# Side-chain replacements in a minibinder against an HxlR family regulator

The target, an HxlR family transcriptional regulator from Pseudomonadota: MEPGSIDTDWREDCAPRRTMEIFATKWTSMILHTLHAQHGGAARNGVLLRSLPGISKKMLVQTLREMEDSGLIDRHVESTVPPAVEYSLTPLGRRFVDLVETVYAWGRANADALDQLQARATSRRNR

The starting 91-residue minibinder: MDAMEEFLANEEFAMTALREALKYYDENAEYIEEMVEAFIRALEAFKRGEDLDKAIDRERERLAREYGGDAAYSFEDLVMLAFEYAEKKAQ

In silico complex, binder last:
């Protein structure tokens, strides 16, 4: 794409659409943030589980596999006794952390607008 | 139940997942028998209708009280390895 032009062709597999997949569940962005903010970019799966109140073990396993398949994290087995599975941010994962932090900052700056969205959604369900 | 939970509801499949997870452990690793017994108790509770995550958490807490935090963490690792296997096989 040349500088200054805008790609107006949308496809199911385009880069903007693939970027938005990180928000398909709240857990992907939360895992990225948690790895970066609390664990220096890497954590054992049990540490992640305890760092994410409300996530089920099955949801964590599924989300981590999807993130690994997407190239956001790397999985490896530590050579400790007992062994442990550790996940670490890739360079791509770190770039996505920057995106997540931008979205979080926007959310904080626009909390009143987000409250209006929630109020409207609740009102529609109660009708 | 999701596909992973359906896999683990089958006794033979669940024991296979446990055996595969145990391959990551040295035969001299501490608390192996206690962790295996805890996993089996959690699976039995799950088959009786208890939520699997709740059953696992109860066993983790019991191991923490009886053997300490290291045993509880090791149990969580074992469970996650077994769940990874089950998730792969359920695909």
């Amino acid at each position: 794409m040349e500088p200054g032009s805008i790609d107006t062709d949308w496809r199911e597999d385009c880069a903007p659409r693939r970027t938005m997949e990180i928000f398909a569940t709240k857990w992907t962005s939360m895992i990225l943030h948690t790895l970066h903010a609390q664990h220096g970019g890497a954590a054992r799966n049990g540490v992640l589980l305890r760092s994410l109140p409300g996530i089920s073990k099955k949801m964590l396993v599924q989300t981590l596999r999807e993130m690994e398949d997407s190239g956001l994290i790397d999985r490896h087995v530590e050579s400790t006794v007992p062994p442990a599975v550790e996940y670490s941010l890739t360079p791509l994962g770190r770039r996505f952390v920057d995106l997540v932090e931008t979205v979080y900052a926007w959310g904080r700056a626009n909390a009143d607008a987000l409250d209006q969205l929630q109020a409207r959604a609740t009102s529609r369900r109660n009708r | 139940m999701d596909a992973m939970e359906e896999f683990l509801a089958n006794e033979e499949f669940a024991m296979t997942a446990l055996r595969e997870a145990l391959k990551y452990y040295d035969e001299n690793a501490e608390y192996i028998e206690e962790m295996v017994e805890a996993f089996i108790r959690a699976l039995e509770a799950f088959k009786r209708g208890e939520d699997l995550d709740k059953a696992i958490d109860r066993e983790r807490e019991r191991l923490a009280r009886e053997y300490g935090g290291d045993a509880a963490y090791s149990f969580e690792d074992l469970v996650m390895l077994a769940f990874e296997y089950a998730e792969k096989k359920a695909q």

The target site combines a basic helical surface, including R50, K57, K58 and R65, with strands and a loop carrying P82 and P83. The binder meets it mainly with helix 5, helped by helices 1, 2 and 4. All structures here are models, and the binding effects estimated from them have not been tested experimentally. Each design is made from, and compared with, the best one so far, called the baseline.

## D70A/A86V/E87D

Is D70A/A86V/E87D predicted to weaken or strengthen binding? It strengthens it greatly, and becomes the baseline. Binder positions 70 and 86 make no consistent target contact before or after. The shorter D87 keeps the glutamate's salt bridge to target R65 and contact with V61, and adds Q62. Binder Q91 also gains a hydrogen bond to R65. A snugger fit of helix 5 is plausible, but no single replacement can take the credit.

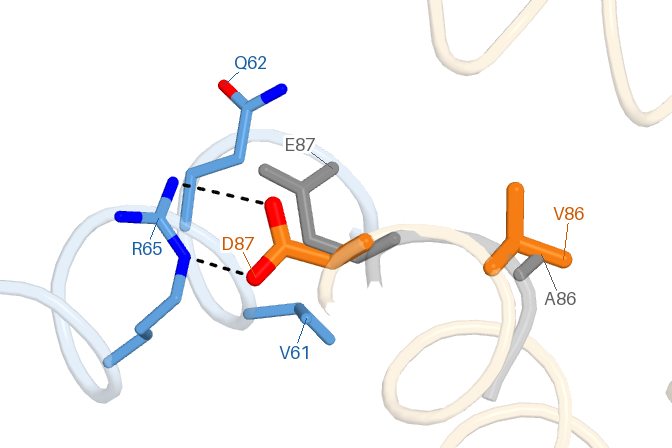
E87D and A86V with target V61, Q62 and R65, showing old side chains in gray, new ones in orange and target residues in blue. Only one of the repeated predictions is pictured each time, with dashes for its possible hydrogen bonds; the text follows the consensus of the predictions, so the two can differ.

## Y25F/D53N

Is predicted binding preserved in the Y25F/D53N variant? No, it falls sharply, and the model finds no reliable placement. In the baseline, binder Y25 rests against target P83, while D53 forms a salt bridge and a backbone hydrogen bond with target K57. Asparagine cannot supply that charge, a possible cause, though the tyrosine's hydroxyl disappears too.

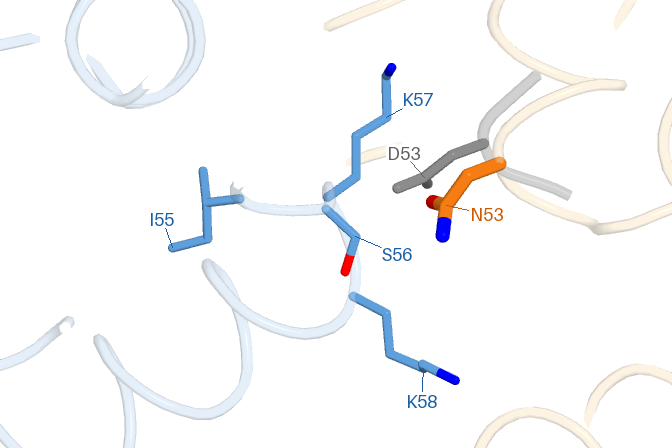
D53N with target I55, S56, K57 and K58.

## Y24W/L81E

Should I expect Y24W/L81E to boost binding? No, expect a steep decline. Binder W24 keeps the tyrosine's contacts with target V77 and P83 but loses its hydrogen bond to R75. Binder E81 forms a salt bridge with R75, which leucine only grazed. The new pair evidently does not compensate, perhaps because it puts a charge near the nonpolar target V85.

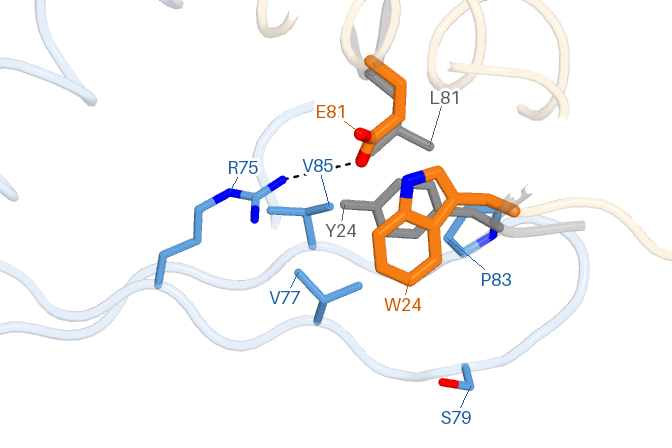
Y24W and L81E with target R75, V77, S79, P83 and V85.

## D77P/M80F

Does D77P/M80F make the binder stick better in the model? No, it does much worse, with no dependable binding arrangement. Binder D77 pairs with target R44 in the baseline, and M80 nestles among target N45, K57, L60 and V61. Proline removes the charge and may distort helix 5, while a rigid ring may not fit where flexible methionine does.

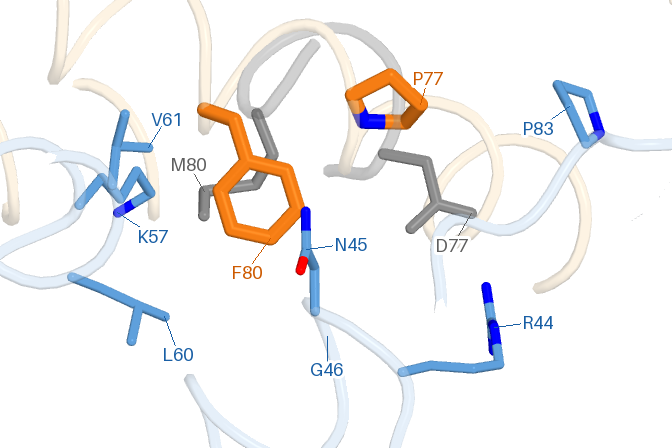
M80F and D77P, laid onto the baseline's pose, with target R44, N45, G46, K57, L60, V61 and P83.

## E5R/Y73F/D87N

Should I expect E5R/Y73F/D87N to leave binding intact, or change it? Expect a large change for the worse, leaving the binder's placement uncertain. The replacements reverse the charge facing target K58, neutralize the partner of target R65 and remove the hydroxyl from the ring against target R50. Losing acids on so basic a surface is a likely contributor.

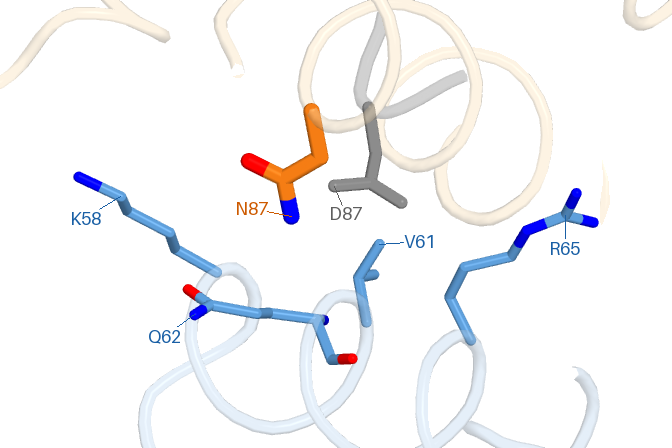
D87N with target K58, V61, Q62 and R65.

## Y25F/Y73L/F83H

If you tried Y25F/Y73L/F83H, what would you anticipate for binding? A large decline. The binder shifts: F25 touches target V85 as well as P83, L73 meets target R44 instead of R50, and H83 stays against target K57. New backbone hydrogen bonds form with target P83 and V85, but binder E5 loses its salt bridge to K58 and D53 its hydrogen bond to K57. The shift seems a poor trade.

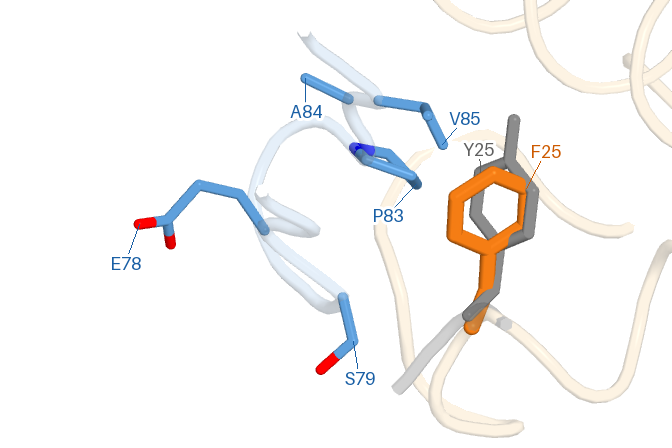
Y25F, with the old binder laid onto the new pose, beside target E78, S79, P83, A84 and V85.

## E76V/M80F/D87K

Does E76V/M80F/D87K weaken or strengthen modeled binding? It weakens it severely, and no convincing complex emerges. Binder V76 cannot replace the glutamate's salt bridge to target R50, and K87 puts a positive charge where an acid paired with target R65. These changes may suffice, so the part played by phenylalanine at binder position 80 remains unknown.

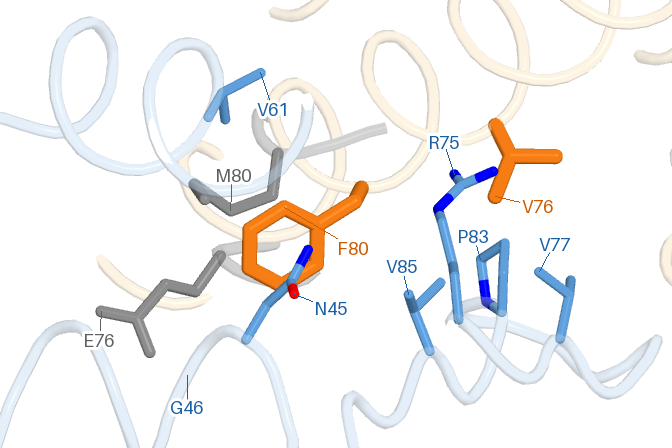
M80F and E76V with target N45, G46, V61, R75, V77, P83 and V85.

## D2S/L8F/D53E

Is binding expected to be preserved in D2S/L8F/D53E? Yes, essentially preserved, and the baseline stays. Binder S2 gives up the aspartate's salt bridge to target K58, and E5 loses its own. Binder E53 retains the interactions with target S56 and K57 and adds a hydrogen bond to the K58 backbone. Position 8 stays off the interface. Gains and losses may cancel.

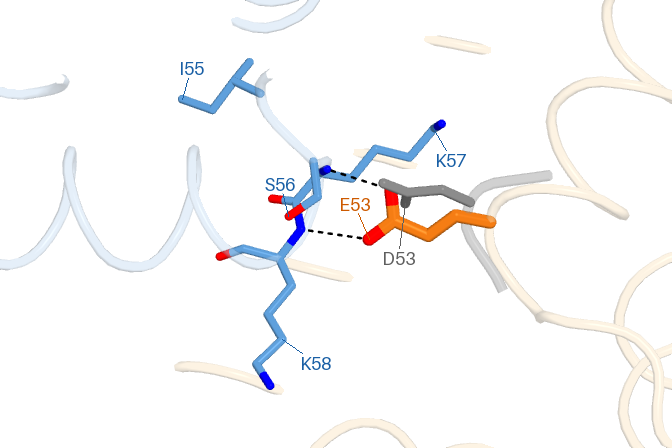
D53E with target I55, S56, K57 and K58.

## Y25L

Should I expect Y25L to boost binding? Yes, a boost is likely, and this becomes the baseline. The binder's tyrosine lay against target P83, whereas leucine merely brushes P82. Binder D26 now meets P82 and D77 pairs with target R50, although Y24 loses its hydrogen bond to target R75. Since leucine itself contributes little contact, it may help by letting its neighbors settle differently.

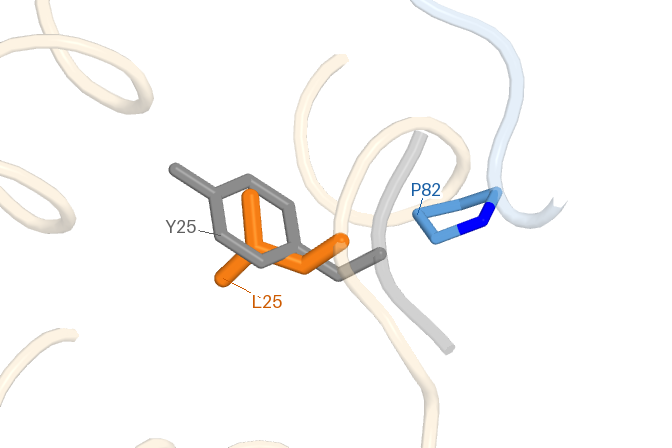
Y25L, with the old binder laid onto the new pose, beside target P82.

## D57W/Y73W/D77F

Is D57W/Y73W/D77F predicted to make the binder stick better? No, it does far worse, and the model cannot settle on a placement. Aromatic rings replace the binder acids that pair with target K57 and R50, and the ring against R50 grows. Both lost charge pairing and crowding could contribute.

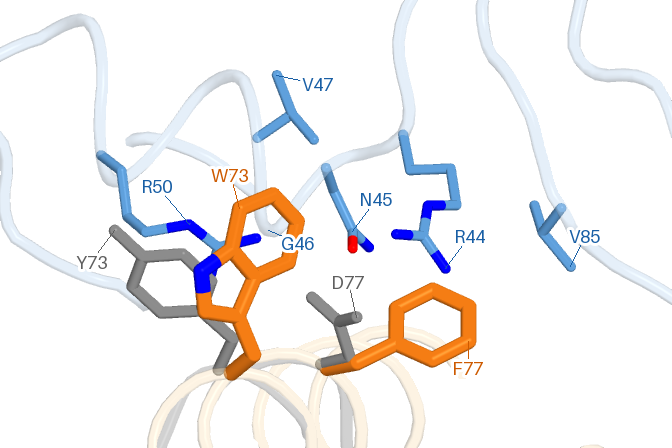
Y73W and D77F, laid onto the baseline's pose, with target R44, N45, G46, V47, R50 and V85.

## Y24E/D26N/S74D

Should I expect Y24E/D26N/S74D to leave binding intact? No, expect it to change greatly for the worse. Binder Y24 covers target P83 and V85, but glutamate hardly reaches P83. Binder N26 leaves target P82, which D74 now touches, and binder D77 loses its salt bridge to R50. Acids probably make poor partners for the nonpolar patch the ring covered.

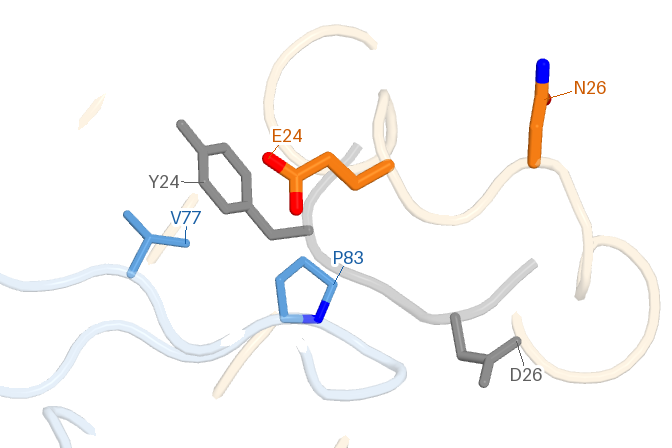
Y24E and D26N, with the old binder laid onto the new pose, beside target V77 and P83.

## Y24L

What would you anticipate for binding with Y24L alone? A large decline. The binder's leucine loses target V85 and only skims P83. With nothing else replaced, this suggests that being nonpolar is not enough here: the patch seems to need tyrosine's reach and flat face.

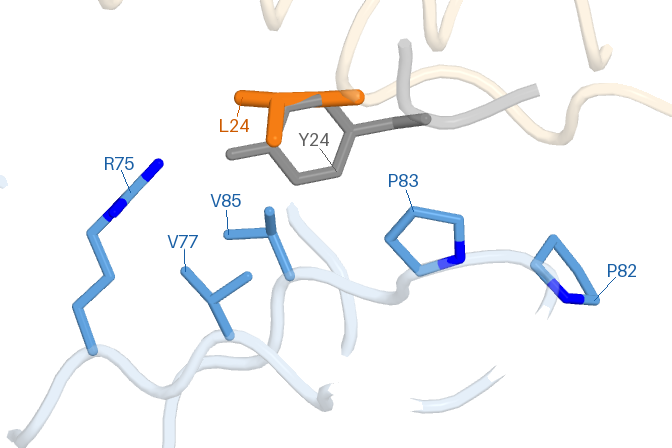
Y24L with target R75, V77, P82, P83 and V85.

## E5D/D26E/E76N

Would E5D/D26E/E76N be expected to weaken or strengthen binding? It weakens it considerably. Binder D5 still pairs with target K58, and E26 moves from target P82 to V81. Binder N76 loses the glutamate's hold on target R50, and D77 lets go too. Leaving R50 without its acids is a plausible cause, though not an isolated one.

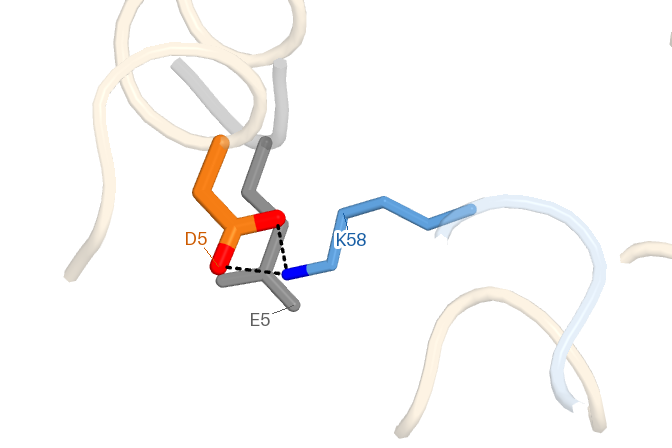
E5D with target K58.

## M4F/F83L

Is modeled binding preserved in M4F/F83L? It is preserved and improved, making this the baseline. Binder F4 lies against target K58 and L83 against target K57, just as their predecessors did. Binder E76 regains target L49 and D87 regains Q62, while D2 loses some contact with K58. The new shapes may suit the lysines' hydrocarbon stems better, but their contributions cannot be separated.

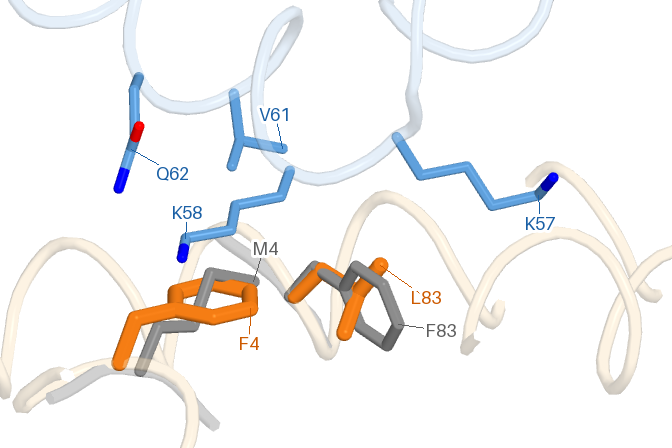
F83L and M4F with target K57, K58, V61 and Q62.

## Y73K

Should I expect Y73K to boost binding? No, expect a sharp drop, with no trustworthy placement. Binder Y73 lies against target R50, and aromatic rings suit arginine's flat, charged end. Lysine removes that surface and probably repels the arginine as well.

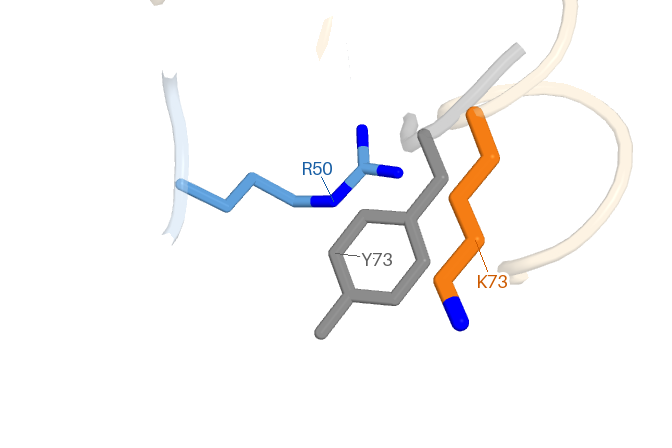
Y73K with target R50.

## L25M/L83N

Does L25M/L83N help the binder stick, according to the model? No, binding is much worse and the arrangement becomes uncertain. Binder L25 has only a glancing contact with target P82, while L83 rests on target K57. Polar asparagine is probably a poorer partner for that lysine's stem, though the methionine could also matter.

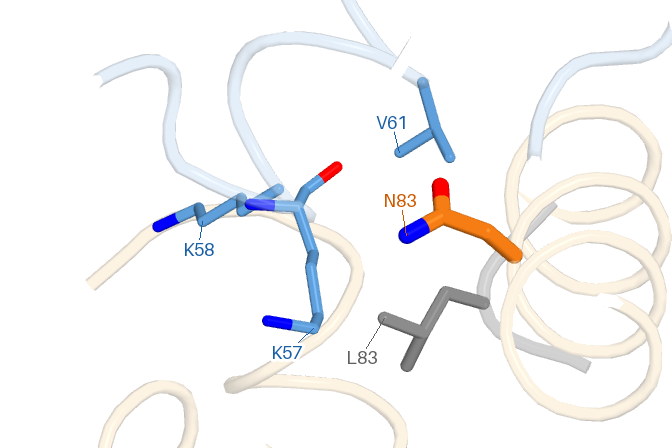
L83N, laid onto the baseline's pose, with target K57, K58 and V61.

## Y24M/Q91R

Should I expect Y24M/Q91R to leave binding intact, or change it? Expect a change for the worse. Binder M24 touches target V77 instead of P83 and V85. Binder R91 gains a salt bridge to target D69, but trades glutamine's hydrogen bond to R65 for a close encounter between positive charges. Binder D77 also loses R50. Either replacement could account for the decline.

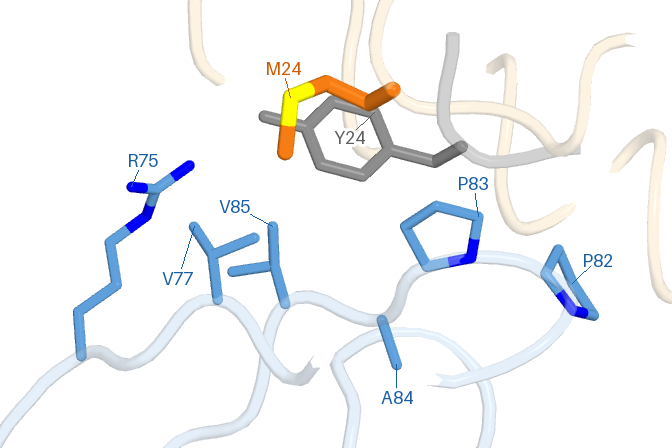
Y24M with target R75, V77, P82, P83, A84 and V85.

## F4D

If you tried F4D, what outcome for binding would you anticipate? A large decline. Although an acid might seem to suit target K58, binder D4 makes only faint contact with it and Q62. Binder E5 also loses its salt bridge to K58, and D87 its contact with Q62. This position apparently needs nonpolar bulk against the lysine's stem.

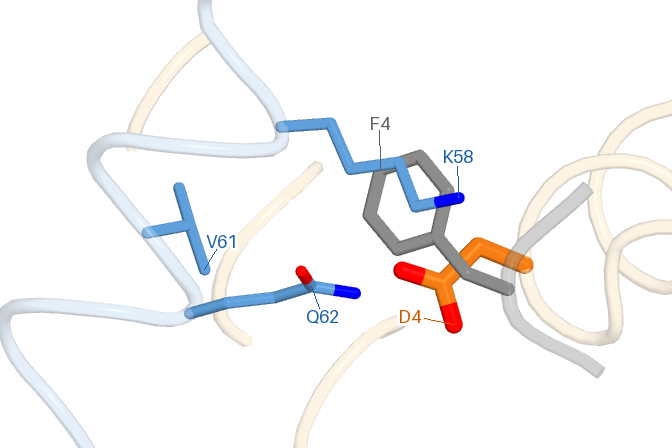
F4D with target K58, V61 and Q62.

## The final design

The best design carries M4F/Y25L/D70A/F83L/A86V/E87D. It is predicted to bind far better than the starting binder, with a confidently modeled interface.

Its sequence: MDAFEEFLANEEFAMTALREALKYLDENAEYIEEMVEAFIRALEAFKRGEDLDKAIDRERERLAREYGGAAAYSFEDLVMLALEYVDKKAQ

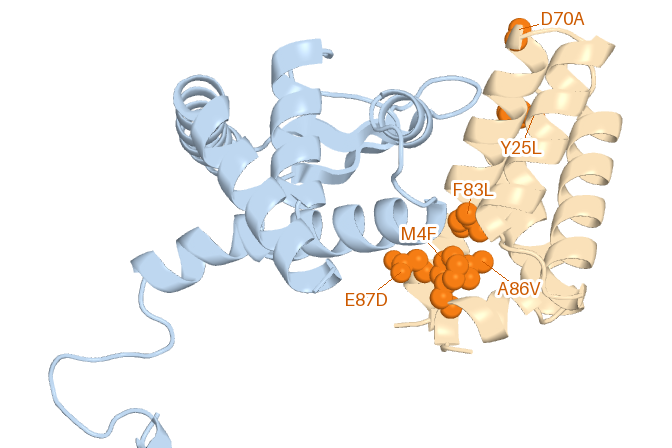
The final complex, with the target in pale blue, the binder in pale orange and side chains that differ from the start as orange spheres.

## What does this target want from a binder?

The predictions favor acids facing the target's basic residues: binder E5 at K58, D53 and D57 at K57, E76 and D77 at R50, E84 at R75, and D87 at R65. Much of this evidence comes from combined replacements, and E84 is never varied. Glutamate also appears acceptable at binder position 53.

They also favor nonpolar and aromatic surfaces among those charges. The clearest cases are binder F4 against target K58, Y24 over P83 and V85, and Y73 against R50, where single replacements are each very costly. Leucine is preferred to tyrosine at binder position 25. Binder M80 and L83, both against target K57, belong to the best design, with less direct support.

The models argue against putting positive charges beside target R50 or R65, removing acids from helix 5, introducing proline there, or giving up tyrosine at binder position 24. A new salt bridge does not guarantee better predicted binding, especially when it comes at the expense of existing contacts.